# Design review: an antibody Fv against a bacterial MOSC domain-containing protein

The starting design was an antibody Fv that sat on a bacterial MOSC domain-containing protein, its heavy chain (HC) over a loop and short helix and its light chain (LC) against a neighbouring helix.

Target: MRADPTQPNLRQVHLIHGELLEQLSARGFCVNPGDLGENITTRGIDLLALPKGTLLEIGAGAVLEVTGLRNPCRQIEAFEEGLLAAVLDRTSDGAVIRKAGIMSVVVAGGTVAIGDSIRARLPVEPHLPLEPV

Starting design: VH: QVQLVQSGAEVKKPGASVKVSCKASGYSFTVSRINWVRQATGQGLEWMGWIRPNNGGTGYAQKFQGRVTMTRNTSISTAYMELSSLRSEDTAVYYCARSNAIILSAKLDYWGQGTTVTVSS VL: QSVLTQPPSVSAAPGQKVTISCSGSSSNIGSKDVSWYQQLPGTAPKLLIYDNDERASGIPDRFSGSKSGTSATLGITGLQTGDEADYYCGTFDPTFLFGIVFGGGTKLTVL

Computed backbone of the complex, before any changes:
Amino acid sequence: MRADPTQPNLRQVHLIHGELLEQLSARGFCVNPGDLGENITTRGIDLLALPKGTLLEIGAGAVLEVTGLRNPCRQIEAFEEGLLAAVLDRTSDGAVIRKAGIMSVVVAGGTVAIGDSIRARLPVEPHLPLEPV
Amino acid sequence: QVQLVQSGAEVKKPGASVKVSCKASGYSFTVSRINWVRQATGQGLEWMGWIRPNNGGTGYAQKFQGRVTMTRNTSISTAYMELSSLRSEDTAVYYCARSNAIILSAKLDYWGQGTTVTVSS
Amino acid sequence: QSVLTQPPSVSAAPGQKVTISCSGSSSNIGSKDVSWYQQLPGTAPKLLIYDNDERASGIPDRFSGSKSGTSATLGITGLQTGDEADYYCGTFDPTFLFGIVFGGGTKLTVL
Repeated sequence: MRADPTQPNLRQVHLIHGELLEQLSARGFCVNPGDLGENITTRGIDLLALPKGTLLEIGAGAVLEVTGLRNPCRQIEAFEEGLLAAVLDRTSDGAVIRKAGIMSVVVAGGTVAIGDSIRARLPVEPHLPLEPV
Repeated sequence: QVQLVQSGAEVKKPGASVKVSCKASGYSFTVSRINWVRQATGQGLEWMGWIRPNNGGTGYAQKFQGRVTMTRNTSISTAYMELSSLRSEDTAVYYCARSNAIILSAKLDYWGQGTTVTVSS
Repeated sequence: QSVLTQPPSVSAAPGQKVTISCSGSSSNIGSKDVSWYQQLPGTAPKLLIYDNDERASGIPDRFSGSKSGTSATLGITGLQTGDEADYYCGTFDPTFLFGIVFGGGTKLTVL
């Protein structure tokens, strides 16, 4: 942990699409929930479309605030060869798209269990896209 | 009222490219995804890909990978689909259709009027 | 060649009831929500049903949807001549991140 101690911790909870894991498995990767270091694997929500500051209400009381994109690192490649490239993409103009999920911070604590619903409460406009944190 | 209005019909020769536009109105363009779907005469619907307007991210069907490019201009709420190296089999009506960007659903709730592209020699 | 199989055609008289099936697999219909579309001749498709059984805005209640296992069904009662159209099911294709797959379509004839 090499963070500047005067900066807020923006990387408390990592969320990743279960749909990404499903796609990676269809491509022949051996990945299961948690293998990319994520704390929460989701279904039915496009995490990469969420604006910065979105509140995720999970189950009965947990609330997370979305802070940014997970910047995938070489530890992902060490887990499985070719996996780092598989969680990155590029637009037609060459911009990098990071698919390894999002980071968040806890706003309200609570129990999170498999099958809990997730509701997204968007911030007031204007919406800011996610950046790596 | 949500509207998707597409550019007009195109006639192209094999090997050319076509770029179809889809202008959105009646909603916040960046909070939804634009899908492109085509339909050859007498055939079913064929999904080509999607674009996320807020960040330009795309996903393309394997069949079109390498030939299709989807872009957008958020200042004019317009999505684009460009298909290159056209062949006669690309003759079809091309539709844009909206889906929710955040709640993942195979729900395409509003469709453009369609753009006929004819590829003939 | 669609991964979602629909009968190519169905027919029934005005006032009757018809069902249109959509068969898939555990990886699509079995775990993903289904939508249905109506395409009147010469027009763009129009959403009828989403999330398996929810009617889109303005769709009359004689249209219904259901899902059981790896099959989805569109039901239409009180058939009208204006219902003559092509009908498509659609769902997520798990081999593409957030990609969509359609059934081959069913032509409904009202005689």

All structures and binding effects here were computed, and none was measured experimentally. Numbering is sequential along each chain; binder residues carry HC or LC, and unprefixed residues are the target's.

HC R33 and HC R52 both formed salt bridges with D46. HC I102 and HC L104 lay along G44 to D46, making backbone-to-backbone hydrogen bonds, while HC N54 hydrogen-bonded to the backbone of A49. LC L97 and LC F98 rested against E19, and LC K32 formed a salt bridge with E22, close to the like charge of R43. Each trial edited the template, meaning the best design so far.

## Trial 1: HC V31S and LC T95S

Serine replaced HC V31, which grazed H127, and LC T95, which grazed Q23. The pair was predicted to boost binding and entered the template. HC S31 had no lasting contact, and LC S95 brushed Q23 and A26. Small polar residues may suit these rim positions, but such faint contacts did not explain the gain.

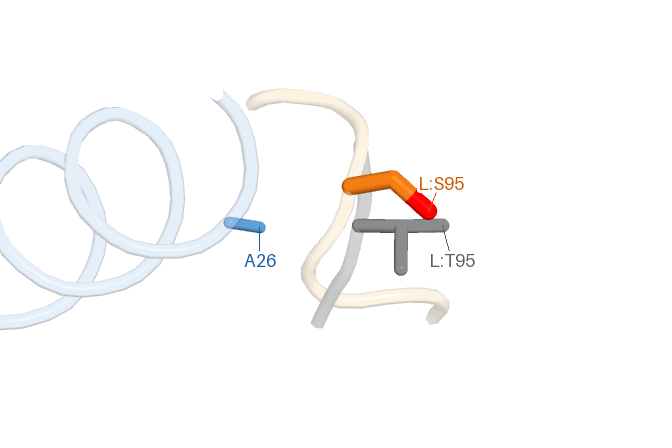
LC T95S beside A26, with the old side chain in gray, the new one in orange and target residues in blue. Here and below, any dashes link polar atoms that lie close in one sampled model; the text counts only contacts that most of the models share.

## Trial 2: HC P53A

HC P53, which had no stable contact with the target, became alanine. This design was predicted to bind better and became the template. The alanine made no stable contact either, so the benefit was probably indirect: removing proline's backbone constraint may have helped the loop position HC R52 and HC N54.

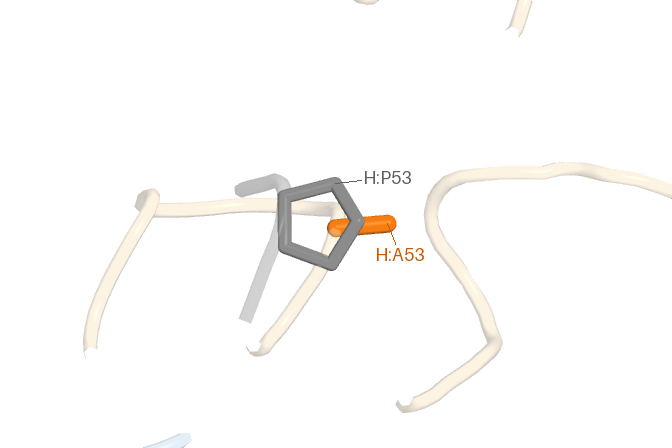
HC P53A, with no target residue near enough to draw.

## Trial 3: HC N54G and HC L104D

Glycine replaced HC N54, the hydrogen-bond partner of A49, and aspartate replaced HC L104, which covered G44, I45 and D46. Predicted binding was far worse, and both edits were dropped. The Fv could no longer be placed reliably. A carboxylate near E19 and D46 would plausibly be repelled, though losing the asparagine's hydrogen bond may also have mattered.

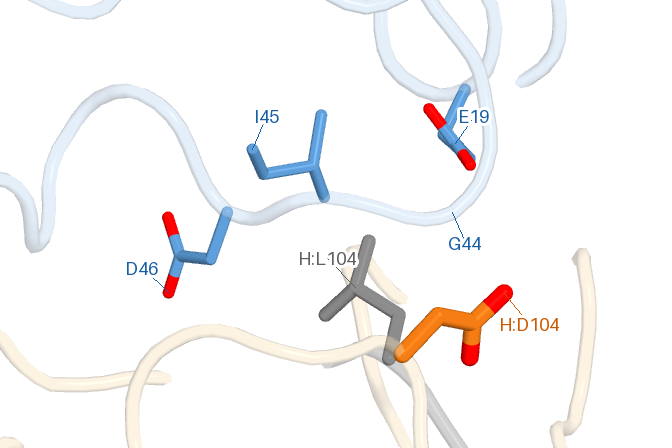
HC L104D with E19, G44, I45 and D46.

## Trial 4: HC R52S and LC F98R

HC R52 had paired with D46 and leaned on L48 and A49, while LC F98 had covered H17, E19 and D46. Changing them to serine and arginine was predicted to diminish binding greatly, so the template stood. No dependable binding arrangement emerged, probably because a salt bridge and an aromatic surface around D46 disappeared together.

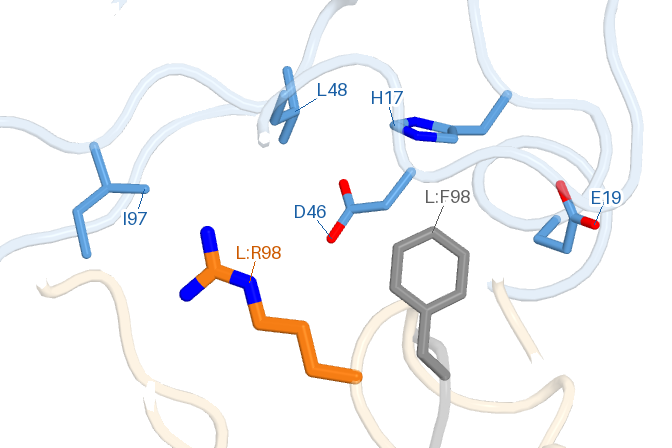
LC F98R with the target's H17, E19, D46, L48 and I97.

## Trial 5: HC I103T and LC L97I

HC I103, which only skimmed G44, became threonine, and LC L97, which in the template lay against E19 and L20, became isoleucine. The variant was predicted to bind worse and was set aside. Both new residues kept the old contacts, leaving the loss unexplained.

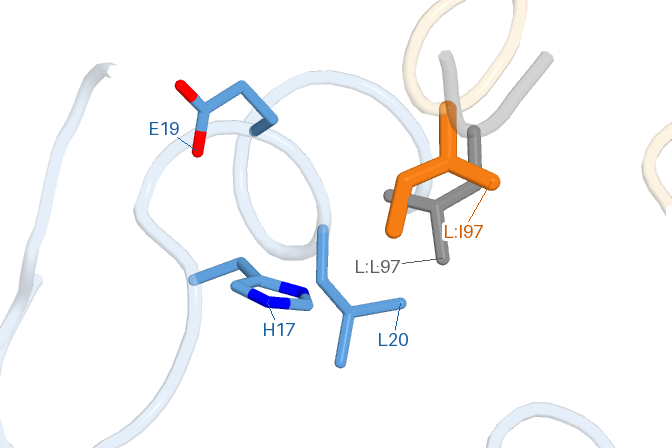
LC L97I with H17, E19 and L20.

## Trial 6: HC N55F and HC A101M

Phenylalanine replaced HC N55, which hydrogen-bonded to the backbone of L48, and methionine replaced HC A101, which lightly touched D46 and A49. Together they were predicted to boost binding, and both were carried forward. HC F55 settled against P51, H127, L128 and P129, whereas HC M101 stayed marginal. A ring on this proline-rich patch probably outweighed the lost hydrogen bond, although neither edit was tried alone.

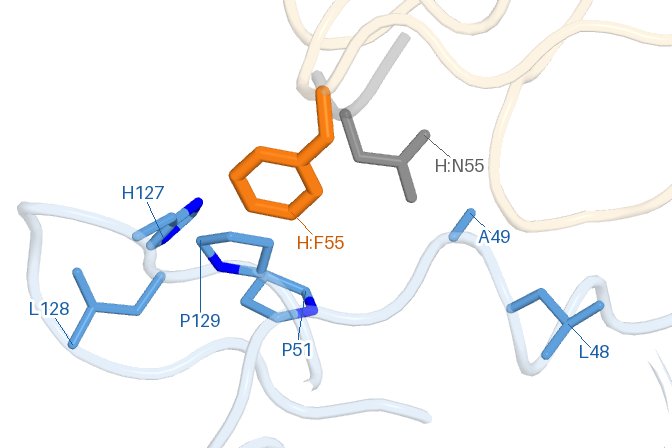
HC N55F with L48, A49, P51, H127, L128 and P129.

## Trial 7: HC N54M and HC L104Q

HC N54, bonded to the A49 backbone, became methionine, and HC L104, lying over G44 to D46, became glutamine. The design was predicted to bind far worse and was discarded. HC M54 traded the hydrogen bond for contact with P51 and H127. HC Q104 kept the backbone bond to G44 but lay against E19 and G44, leaving I45 and D46. Either the lost bond or the reduced nonpolar cover could have been responsible.

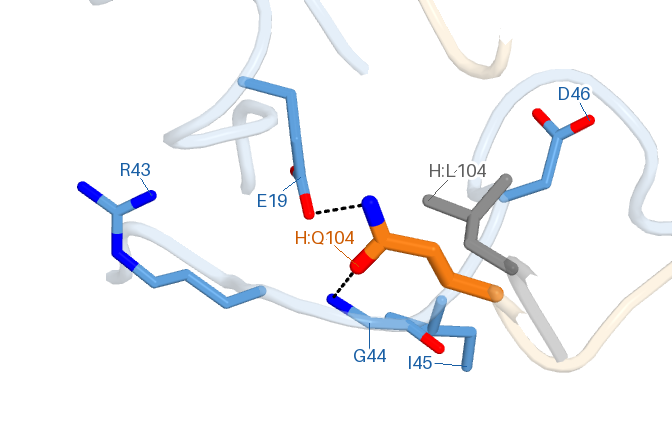
HC L104Q with E19, R43, G44, I45 and D46.

## Trial 8: HC F55V and HC I102R

Valine replaced HC F55 on the proline-rich patch. Arginine replaced HC I102, which nestled among I45, L50 and L122 and shared a backbone hydrogen bond with D46. These edits were predicted to diminish binding sharply and were not kept. The complex had no trustworthy geometry. Forcing a long, charged side chain into a hydrophobic pocket was a likely cause, perhaps compounded by removing the ring.

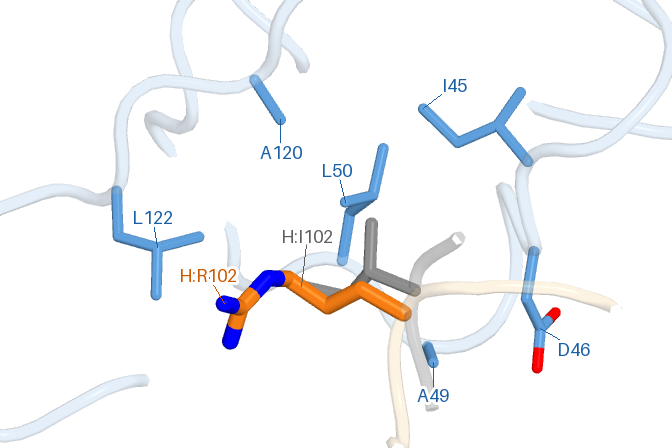
HC I102R with I45, D46, A49, L50, A120 and L122.

## Trial 9: HC F55N and HC I102L

HC F55, against P51 and H127 to P129, reverted to asparagine, and HC I102, against I45, L50 and L122, became leucine. The result was predicted to bind far worse, leaving the template unchanged. HC N55 regained its bond to L48. HC L102 kept the D46 backbone bond and touched A49 and L50, but lost I45 and L122. The pocket may need isoleucine's branching as well as its hydrophobicity.

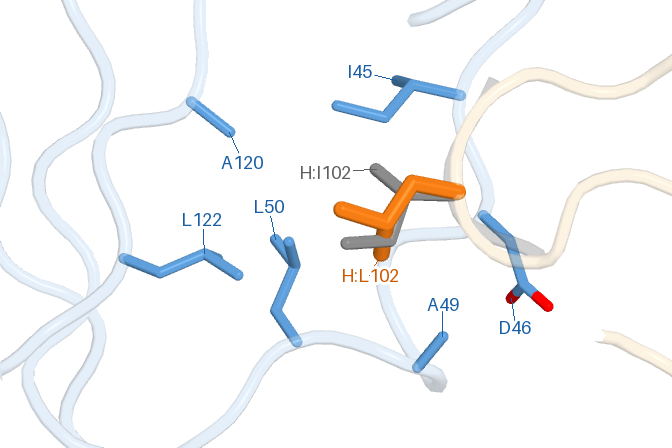
HC I102L with I45, D46, A49, L50, A120 and L122.

## Trial 10: HC R52E and LC F96W

Glutamate replaced HC R52, which bridged to D46 and contacted L48 and A49, and tryptophan replaced LC F96, which brushed Q23. Predicted binding diminished greatly, and the pair was rejected. LC W96 still only brushed Q23, while HC E52 held no lasting contact. HC N54 switched its hydrogen bond from A49 to H127, and LC F98 lost E19. Charge reversal beside D46 was the likeliest cause.

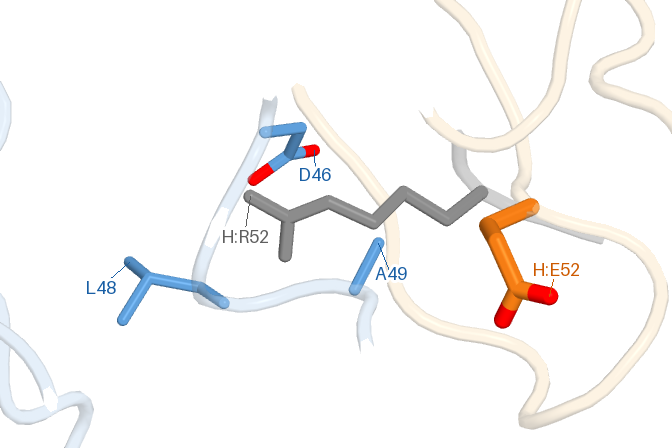
HC R52E with D46, L48 and A49.

## Trial 11: HC F55N and HC L104I

HC F55, on the proline-rich patch, became asparagine, and HC L104, along G44 to D46, became isoleucine. This combination was predicted to bind worse and was dropped. HC I104 preserved leucine's contacts, while HC N55 exchanged the patch for the L48 backbone bond, so the missing ring was the more visible explanation.

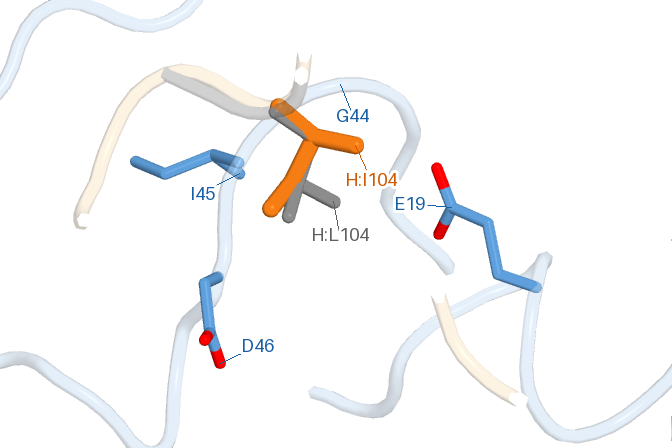
HC L104I with E19, G44, I45 and D46.

## Trial 12: HC F55N and LC D33G

Asparagine again replaced HC F55 on its patch, and glycine replaced LC D33, which had no persistent target contact. The edits were predicted to diminish binding, and the template stayed. HC N55 bonded to the L48 backbone, and LC G33 gained no lasting contact. This again pointed to the ring, although glycine could have loosened its own loop.

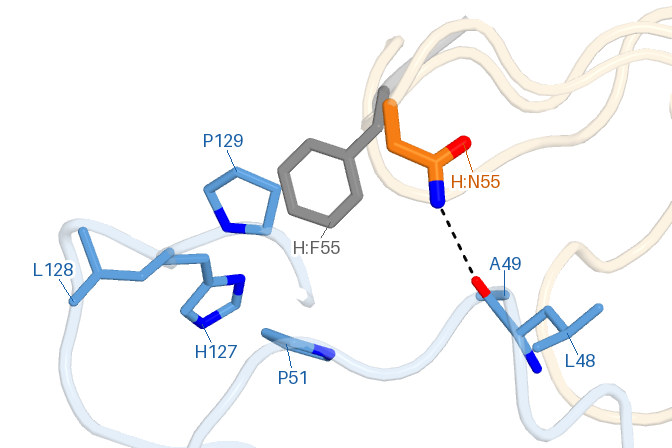
HC F55N with L48, A49, P51, H127, L128 and P129.

## Trial 13: HC L104I and LC F98N

HC L104, over G44 to D46, became isoleucine, and LC F98, over H17, E19 and D46, became asparagine. The variant was predicted to bind worse and was not adopted. HC I104 retained the old contacts, but LC N98 disengaged. LC F92 picked up E19, while LC L97 lost E19 and L20 and HC I102 lost L122. The LC F98 ring may therefore have helped seat the wider interface.

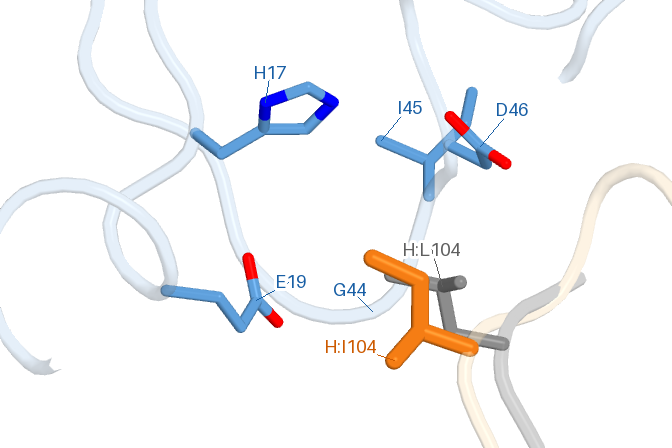
HC L104I with H17, E19, G44, I45 and D46.

## Trial 14: HC F55V and HC I102L

Valine replaced HC F55 on the proline-rich patch, and leucine replaced HC I102 among I45, L50 and L122. Binding was predicted to be far worse, and neither edit was kept. HC V55 reached only P129, and HC L102 rested only on L50 while keeping its D46 backbone bond. A new backbone hydrogen bond between LC S95 and Q23 apparently could not offset the thinner packing at both sites.

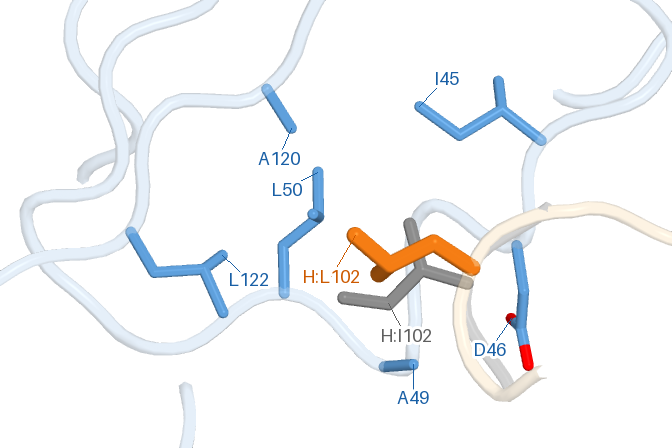
HC I102L among I45, D46, A49, L50, A120 and L122.

## The final design: HC V31S, HC P53A, HC N55F, HC A101M and LC T95S

The best design came from trial 6 and included the edits of trials 1 and 2. It was predicted to bind far better than the start, with a confidently modelled interface.

Final design: VH: QVQLVQSGAEVKKPGASVKVSCKASGYSFTSSRINWVRQATGQGLEWMGWIRANFGGTGYAQKFQGRVTMTRNTSISTAYMELSSLRSEDTAVYYCARSNMIILSAKLDYWGQGTTVTVSS VL: QSVLTQPPSVSAAPGQKVTISCSGSSSNIGSKDVSWYQQLPGTAPKLLIYDNDERASGIPDRFSGSKSGTSATLGITGLQTGDEADYYCGTFDPSFLFGIVFGGGTKLTVL

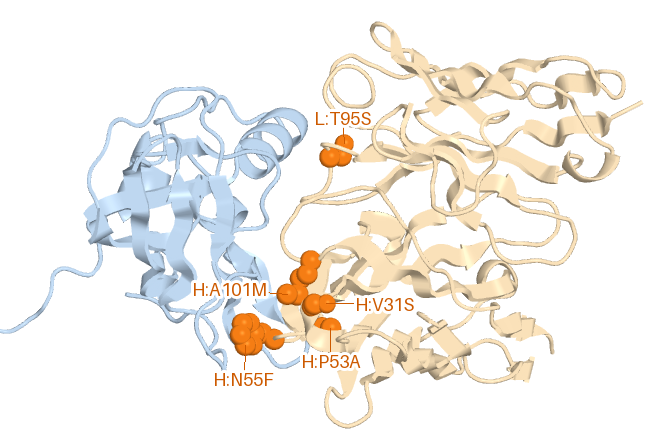
The final complex, with the target in pale blue, the binder in pale orange and side chains that differ from the start as orange spheres.

## What this target wants

The predictions favored an interface centred on D46, with arginines at HC 33 (never varied) and HC 52, and backbone hydrogen bonds from HC 102 and HC 104. Around it they favored isoleucine at HC 102 for the I45, L50 and L122 pocket, leucine at HC 104, and asparagine at HC 54 for the A49 backbone. Aromatic rings appeared to suit HC 55, on the proline-rich patch, and LC 98, beside H17 and E19. Alanine was preferred to proline at HC 53, the only edit tested alone; the other preferences were inferred from contacts and paired edits.

The predictions argued against acidic residues facing D46, polar or charged residues at HC 102 and HC 104, and shrinking either ring. Even swaps between leucine and isoleucine warranted caution, since every variant containing one was predicted to bind worse.